Mutational analysis of a minibinder against a Motiliproteus SCP2 domain

The target was an SCP2 domain-containing protein from Motiliproteus, or possibly a single domain of it. The site was a largely helical surface rich in methionine and other nonpolar side chains. All effects on binding were predictions from evaluating computer-modelled interfaces, and neither structures nor outcomes were measured.

Target sequence: MSQIRALFENLESRFKPSASTDLTAVFQYQLKEGEHFHFDINNGQCTLGEGIHESPSVTMKMKFDTLKKLSNGELDGMKALMFGKLKVSGDMMLASRLPHLFPLKR

Starting sequence of the 88-residue binder: SKEKKKEIIKIIAEKKKEVLEHLSDEEDREELESLYDEFVNAPKEDIMKAFFKLALFGGKLFKKYGSFESMEEFLDALQKYVDLVLFQ

Predicted starting complex, target first:
């Protein structure tokens, strides 16, 4: 199991169903290292998938190191965007929900 | 609260003025003012888009003028306002 997949599995385990009420969206992650994952969120359910989804709602592009820092709170998402460490395309309002959908573990 | 929003807007305006002092290019100052006006006038459903535009422009300024503390302080103040608007 890759270090990258392990991180996405950890994120999946932090999914907060109550933050996804009435939400149907695909959150696509494209890592510079060439690995890609997505969360398919459908009304309180979250499914981790590998690869590039056919129709993502929002796409986040970054290096794995950036993802690690975002996932553990060491880097703020808007600062990552400002410093060019994160690129977001598609529905940016959906991207803003990520901290509520996958809250920081203690 | 309306009072907290007015207070944060005041802080944002002060930080914007500090950022403007670093910008020697008139076009950059004009764009910052335009993006700021869009942000402060944005309805709740558009505020994240307006915030993203400011963050992206901040990145352009960072590349052109180098890192400076007032830009990060500006962004932090903007984030607090967004949190207040969305969190209600």
């Amino acid at each position: 199991m890759s270090q990258i997949r392990a991180l996405f599995e950890n994120l999946e385990s932090r999914f907060k169903p109550s933050a996804s009420t009435d939400l149907t969206a695909v959150f696509q992650y494209q890592l510079k290292e060439g690995e890609h994952f997505h969360f398919d969120i459908n009304n309180g359910q979250c499914t981790l998938g590998e690869g590039i989804h056919e129709s993502p709602s929002v796409t986040m592009k970054m290096k794995f190191d950036t993802l690690k820092k975002l996932s553990n709170g060491e880097l703020d998402g808007m600062k990552a965007l400002m410093f060019g460490k994160l690129k977001v395309s598609g529905d940016m309002m959906l991207a803003s929900r990520l901290p509520h959908l996958f809250p920081l573990k203690r | 609260s309306k009072e907290k929003k007015k207070e944060i807007i005041k802080i944002i305006a002060e930080k914007k003025k500090e950022v403007l002092e670093h910008l020697s290019d008139e076009e950059d100052r004009e764009e910052l003012e335009s993006l700021y006006d869009e942000f402060v006038n944005a309805p709740k459903e558009d505020i994240m888009k307006a915030f993203f535009k400011l963050a992206l422009f901040g990145g352009k300024l960072f590349k052109k003028y180098g890192s400076f503390e007032s830009m990060e302080e500006f962004l932090d103040a903007l984030q607090k306002y967004v949190d207040l608007v969305l969190f209600q």

In the starting model, M48, F51, F52, L56 and F62 of binder helix 3 lay against a patch that included target M78, L81, F83, M92 and M93. From helix 4, M71, E72 and L75 met target M82 and F83, while binder D76 formed a salt bridge with target K79. Each mutant was compared with the parent sequence, the best design at that point.

Compared with the parent sequence, the binder carrying E72K showed a predicted loss of affinity. The helix 4 glutamate had rested against target F83, whereas the mutant could not be placed with confidence. Reversing the charge near target K79 may have introduced repulsion.

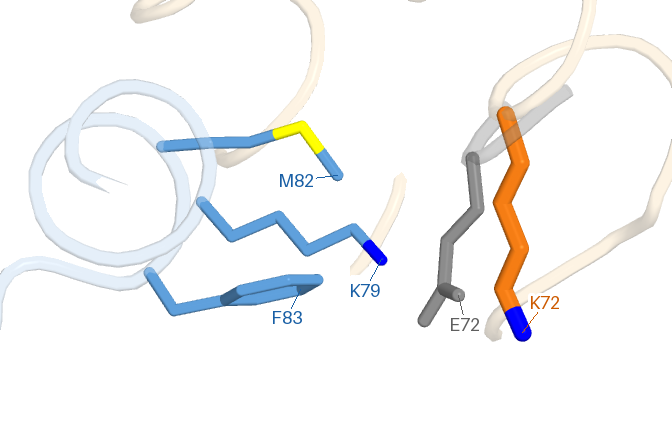
E72K beside target K79, M82 and F83, with the old side chain in gray, the new one in orange and target residues in blue. Here and below, any dashes link polar atoms that lie close in one sampled model; the description keeps to bonds found in a majority of the models.

For M48L, in helix 3, computed affinity worsened. The methionine had contacted target M93 and S96, and no reliable binding mode emerged with leucine. A shorter, branched side chain may have followed this surface less readily than flexible methionine.

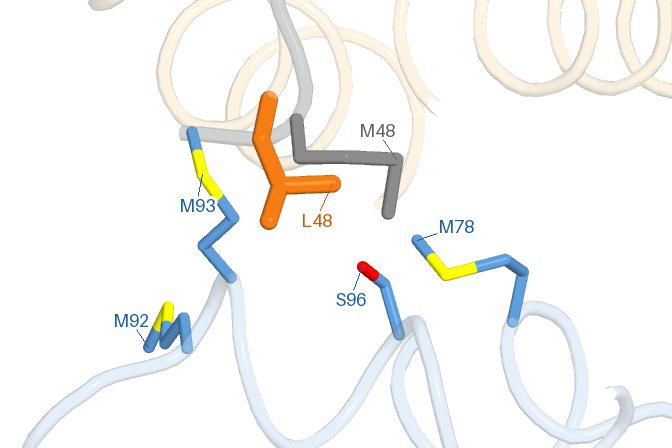
M48L with target M92, M93 and S96.

L56Q was expected to weaken binding. This helix 3 leucine had packed against target L81, and the mutant's position on the target was uncertain. An amide was probably a poor partner for a hydrocarbon side chain offering no hydrogen bonds.

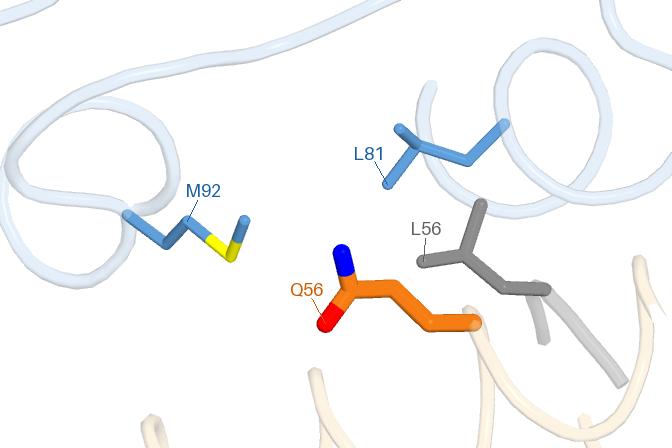
L56Q with target L81 and M92.

The binder carrying G59M showed a large predicted loss of affinity. The helix 3 glycine had only grazed target M82, and methionine left no dependable model of the complex. Its long side chain may have been too much for the space available.

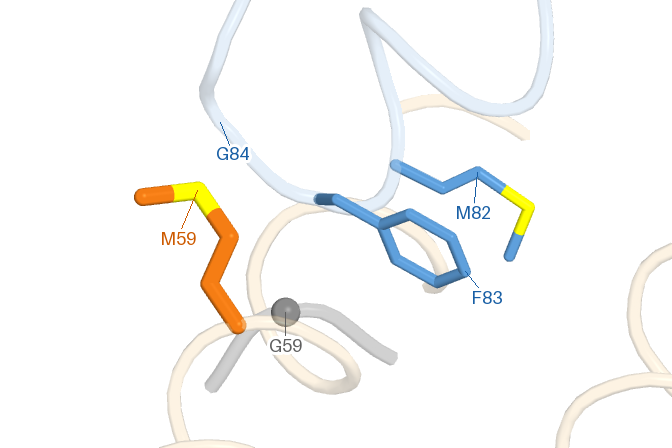
G59M with target M82, F83 and G84.

With F51K, modelled affinity worsened sharply. The phenylalanine, in helix 3, had lain against target M78, but the lysine mutant found no convincing orientation. Burying a charge beside methionine would probably have been costly.

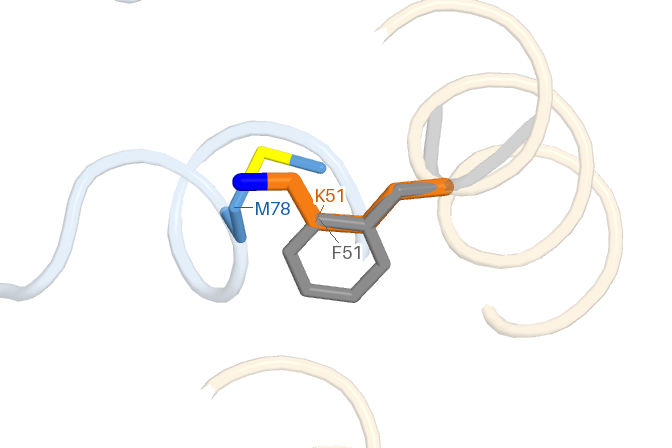
F51K, laid onto the earlier design's pose, beside target M78.

A55N was predicted to weaken binding. The alanine in helix 3 had lightly touched target M78, L81 and M82, and the mutant complex could not be modelled reliably. Among these nonpolar side chains, asparagine would likely have shed water without compensation.

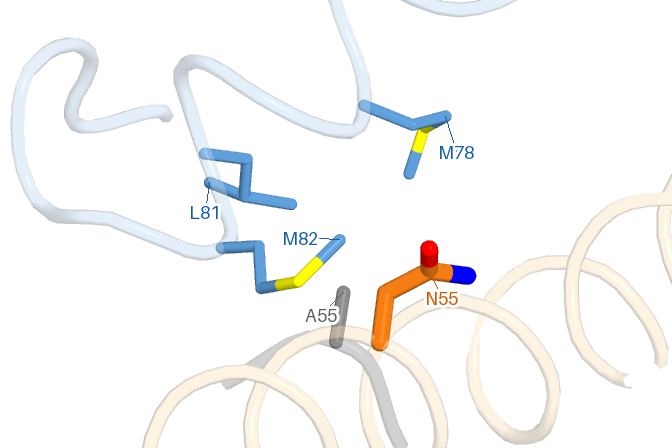
A55N with target M78, L81 and M82.

Relative to the parent sequence, F51I showed essentially no change in predicted affinity and was not retained. Isoleucine lacked the ring's steady contact with target M78, but binder Q79 now packed against that residue. Taken with F51K, this suggested that nonpolar character mattered more here than the ring itself.

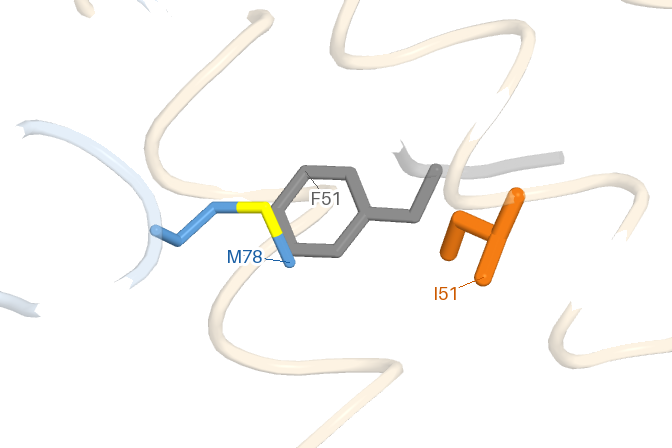
F51I beside target M78.

For M48F, computed affinity declined. The methionine's contacts with target M93 and S96 gave way to an uncertain binding mode. Since leucine had also fared poorly, hydrophobicity alone seemed insufficient, and a slender, flexible chain appeared to fit best.

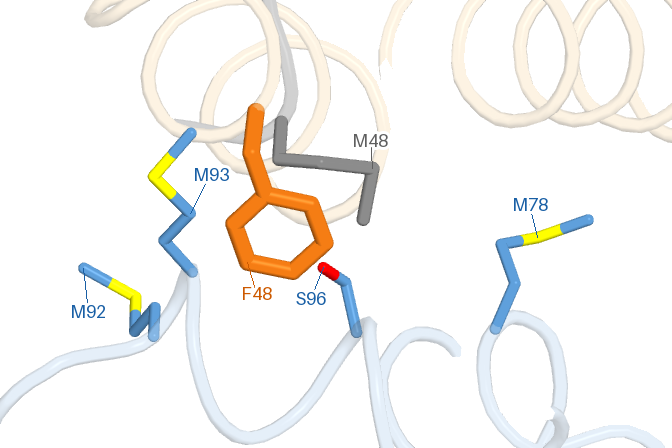
M48F with target M92, M93 and S96.

F87Y was expected to improve binding, and it entered the parent sequence. The helix 4 phenylalanine had made no lasting contact with the target, whereas tyrosine packed against target H100. The added hydroxyl plausibly suited the ring to this polar neighbour.

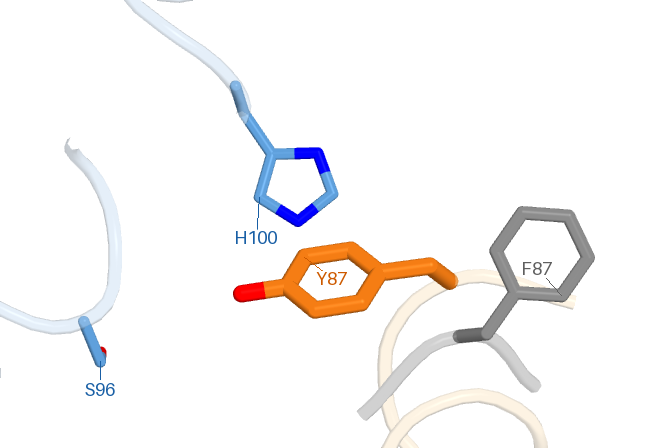
F87Y with target S96 and H100.

Against this new parent sequence, the binder carrying Q79A showed a large predicted loss of affinity. The helix 4 glutamine had only brushed target D76 and M78, and alanine still brushed M78. Elsewhere, binder M71 lost its packing on target M82, and the salt bridge from binder D76 to target K79 disappeared. The glutamine may therefore have helped seat helix 4, since its own light contacts hardly explained so large an effect.

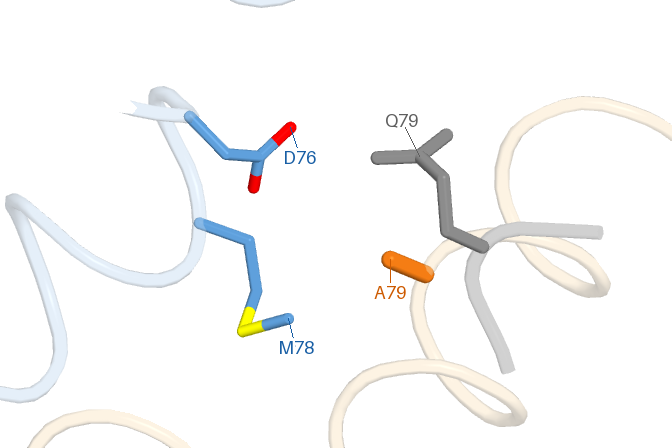
Q79A with target D76 and M78.

With G59N, modelled affinity improved, and the mutation was carried forward. Where glycine had scarcely reached target M82, asparagine packed against it and hydrogen-bonded to its backbone. Binder A55 also settled against target M78, and binder Y87 gained a hydrogen bond to target H100. Unlike the longer methionine, a compact amide apparently both fitted the space and satisfied an exposed backbone group.

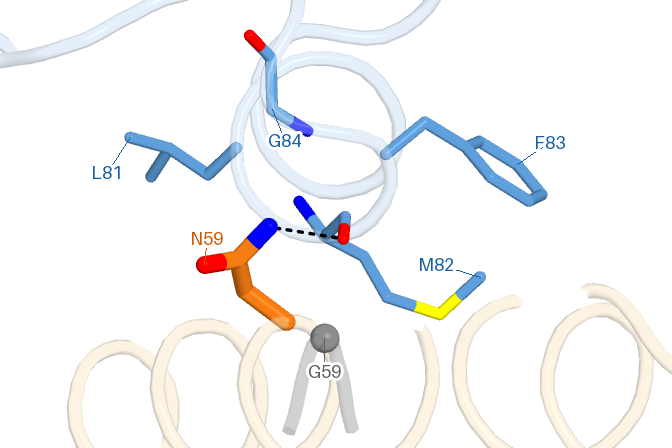
G59N with target L81, M82, F83 and G84.

L75G was predicted to weaken binding. The helix 4 leucine had packed against target M82, while glycine only skimmed M78, K79 and M82. Binder M71 gained contact with target F83, and binder E72 packed against target K79 and formed a salt bridge with it. These gains apparently did not offset the missing side chain, and glycine may also have loosened the helix.

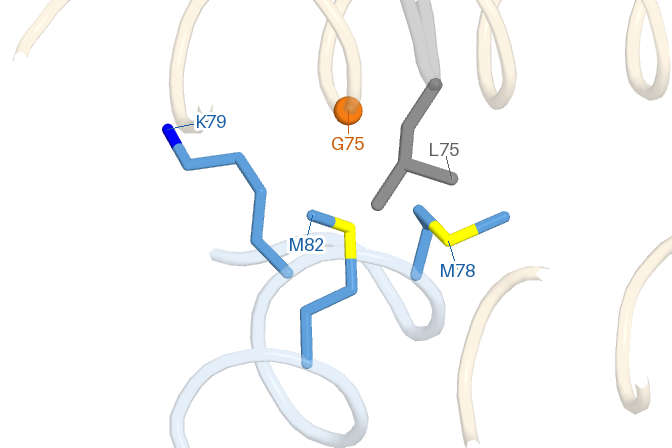
L75G with target M78, K79 and M82.

Compared with the parent sequence, L75Y showed a loss of computed affinity. Tyrosine contacted target M82 as leucine had, but binder A55 no longer packed against target M78. The larger ring may have held helix 3 slightly away, so that a medium aliphatic side chain suited this position better than either extreme.

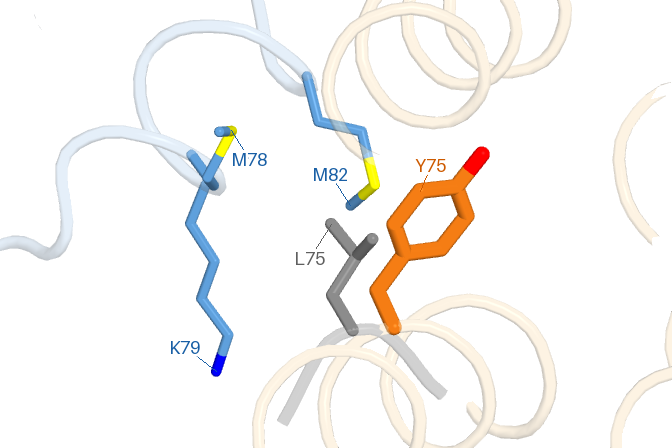
L75Y with target M78, K79 and M82.

For F62Y, predicted affinity was roughly maintained, and the parent sequence was kept. Both rings lay against target F83 from helix 3, and the hydroxyl added no evident interaction.

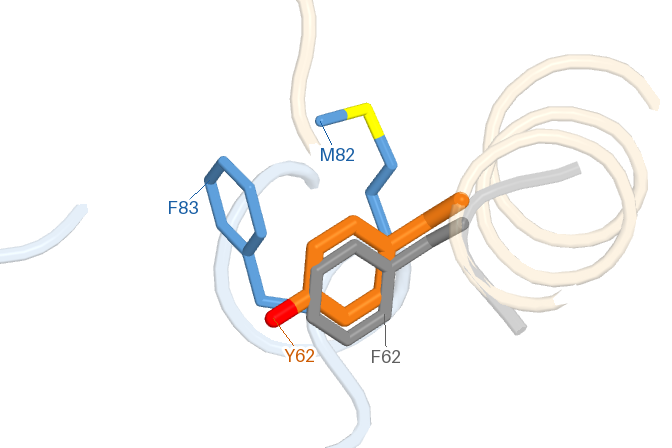
F62Y with target M82 and F83.

A55I was expected to improve binding and was adopted. Alanine had packed only against target M78, whereas isoleucine also reached L81 and M82. Binder N59 gained a hydrogen bond to the backbone of target L81, binder M71 met target F83, and binder E72 moved from F83 to target K79. In contrast to asparagine, the larger hydrocarbon probably filled this nonpolar hollow without burying a polar group.

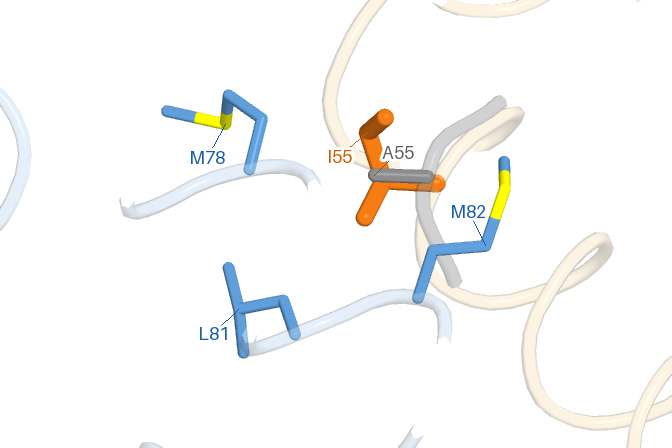
A55I with target M78, L81 and M82.

The binder carrying L54P showed a predicted loss of affinity. The leucine had been only in marginal contact with target M82, and proline had no steady contact. Binder F51 and F52 lost their packing on target M78, and binder I55 its packing on M82, although binder E72 gained contacts with target M82 and F83. Proline, which cannot donate a backbone hydrogen bond, probably distorted helix 3.

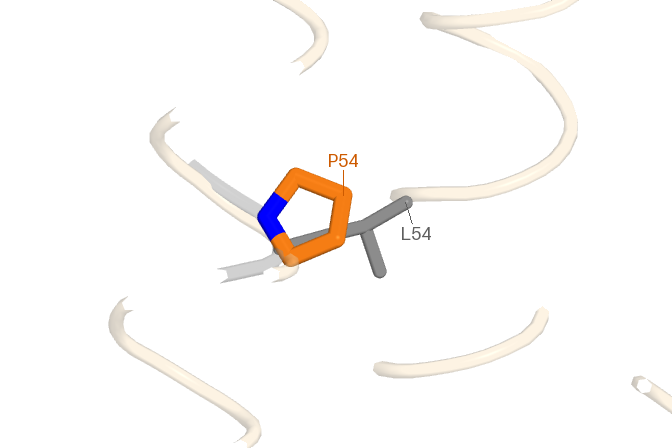
L54P, with no target residue close enough to be drawn.

The best design overall combined F87Y, G59N and A55I. Its predicted binding was far better than that of the starting design, and its interface was modelled with confidence.

Final sequence: SKEKKKEIIKIIAEKKKEVLEHLSDEEDREELESLYDEFVNAPKEDIMKAFFKLILFGNKLFKKYGSFESMEEFLDALQKYVDLVLYQ

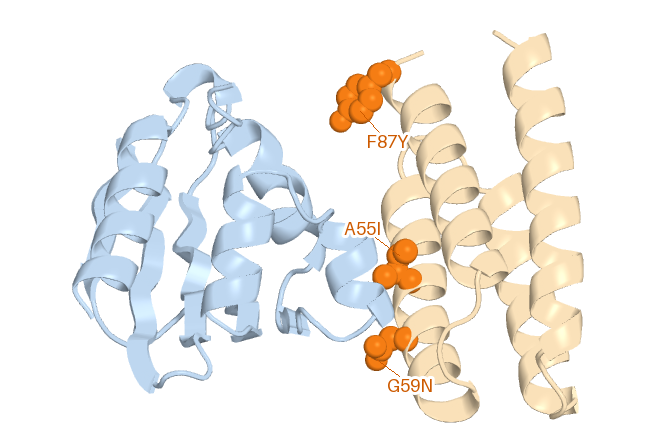
The final complex, with the target in pale blue, the binder in pale orange and side chains that differ from the start as orange spheres.

Overall, the predictions favored nonpolar coverage of target M78, L81, M82, M92 and M93 by an intact helix 3. On the binder, this meant flexible methionine at 48, a hydrophobic residue at 51, the unvaried F52, isoleucine at 55 and leucine at 56. Asparagine at 59 bonded to the target backbone, and either aromatic residue tested at 62 served against target F83. Helix 4 contributed M71 and medium-sized L75 against target M82, with acidic residues at 72 and 76 facing target K79. Binder Q79 and Y87 were also favored, although neither was among the final model's firm contacts. The predictions disfavored lysine at 51 or 72, amides at 55 or 56, leucine or phenylalanine at 48, methionine at 59, glycine or tyrosine at 75, alanine at 79, and proline within helix 3.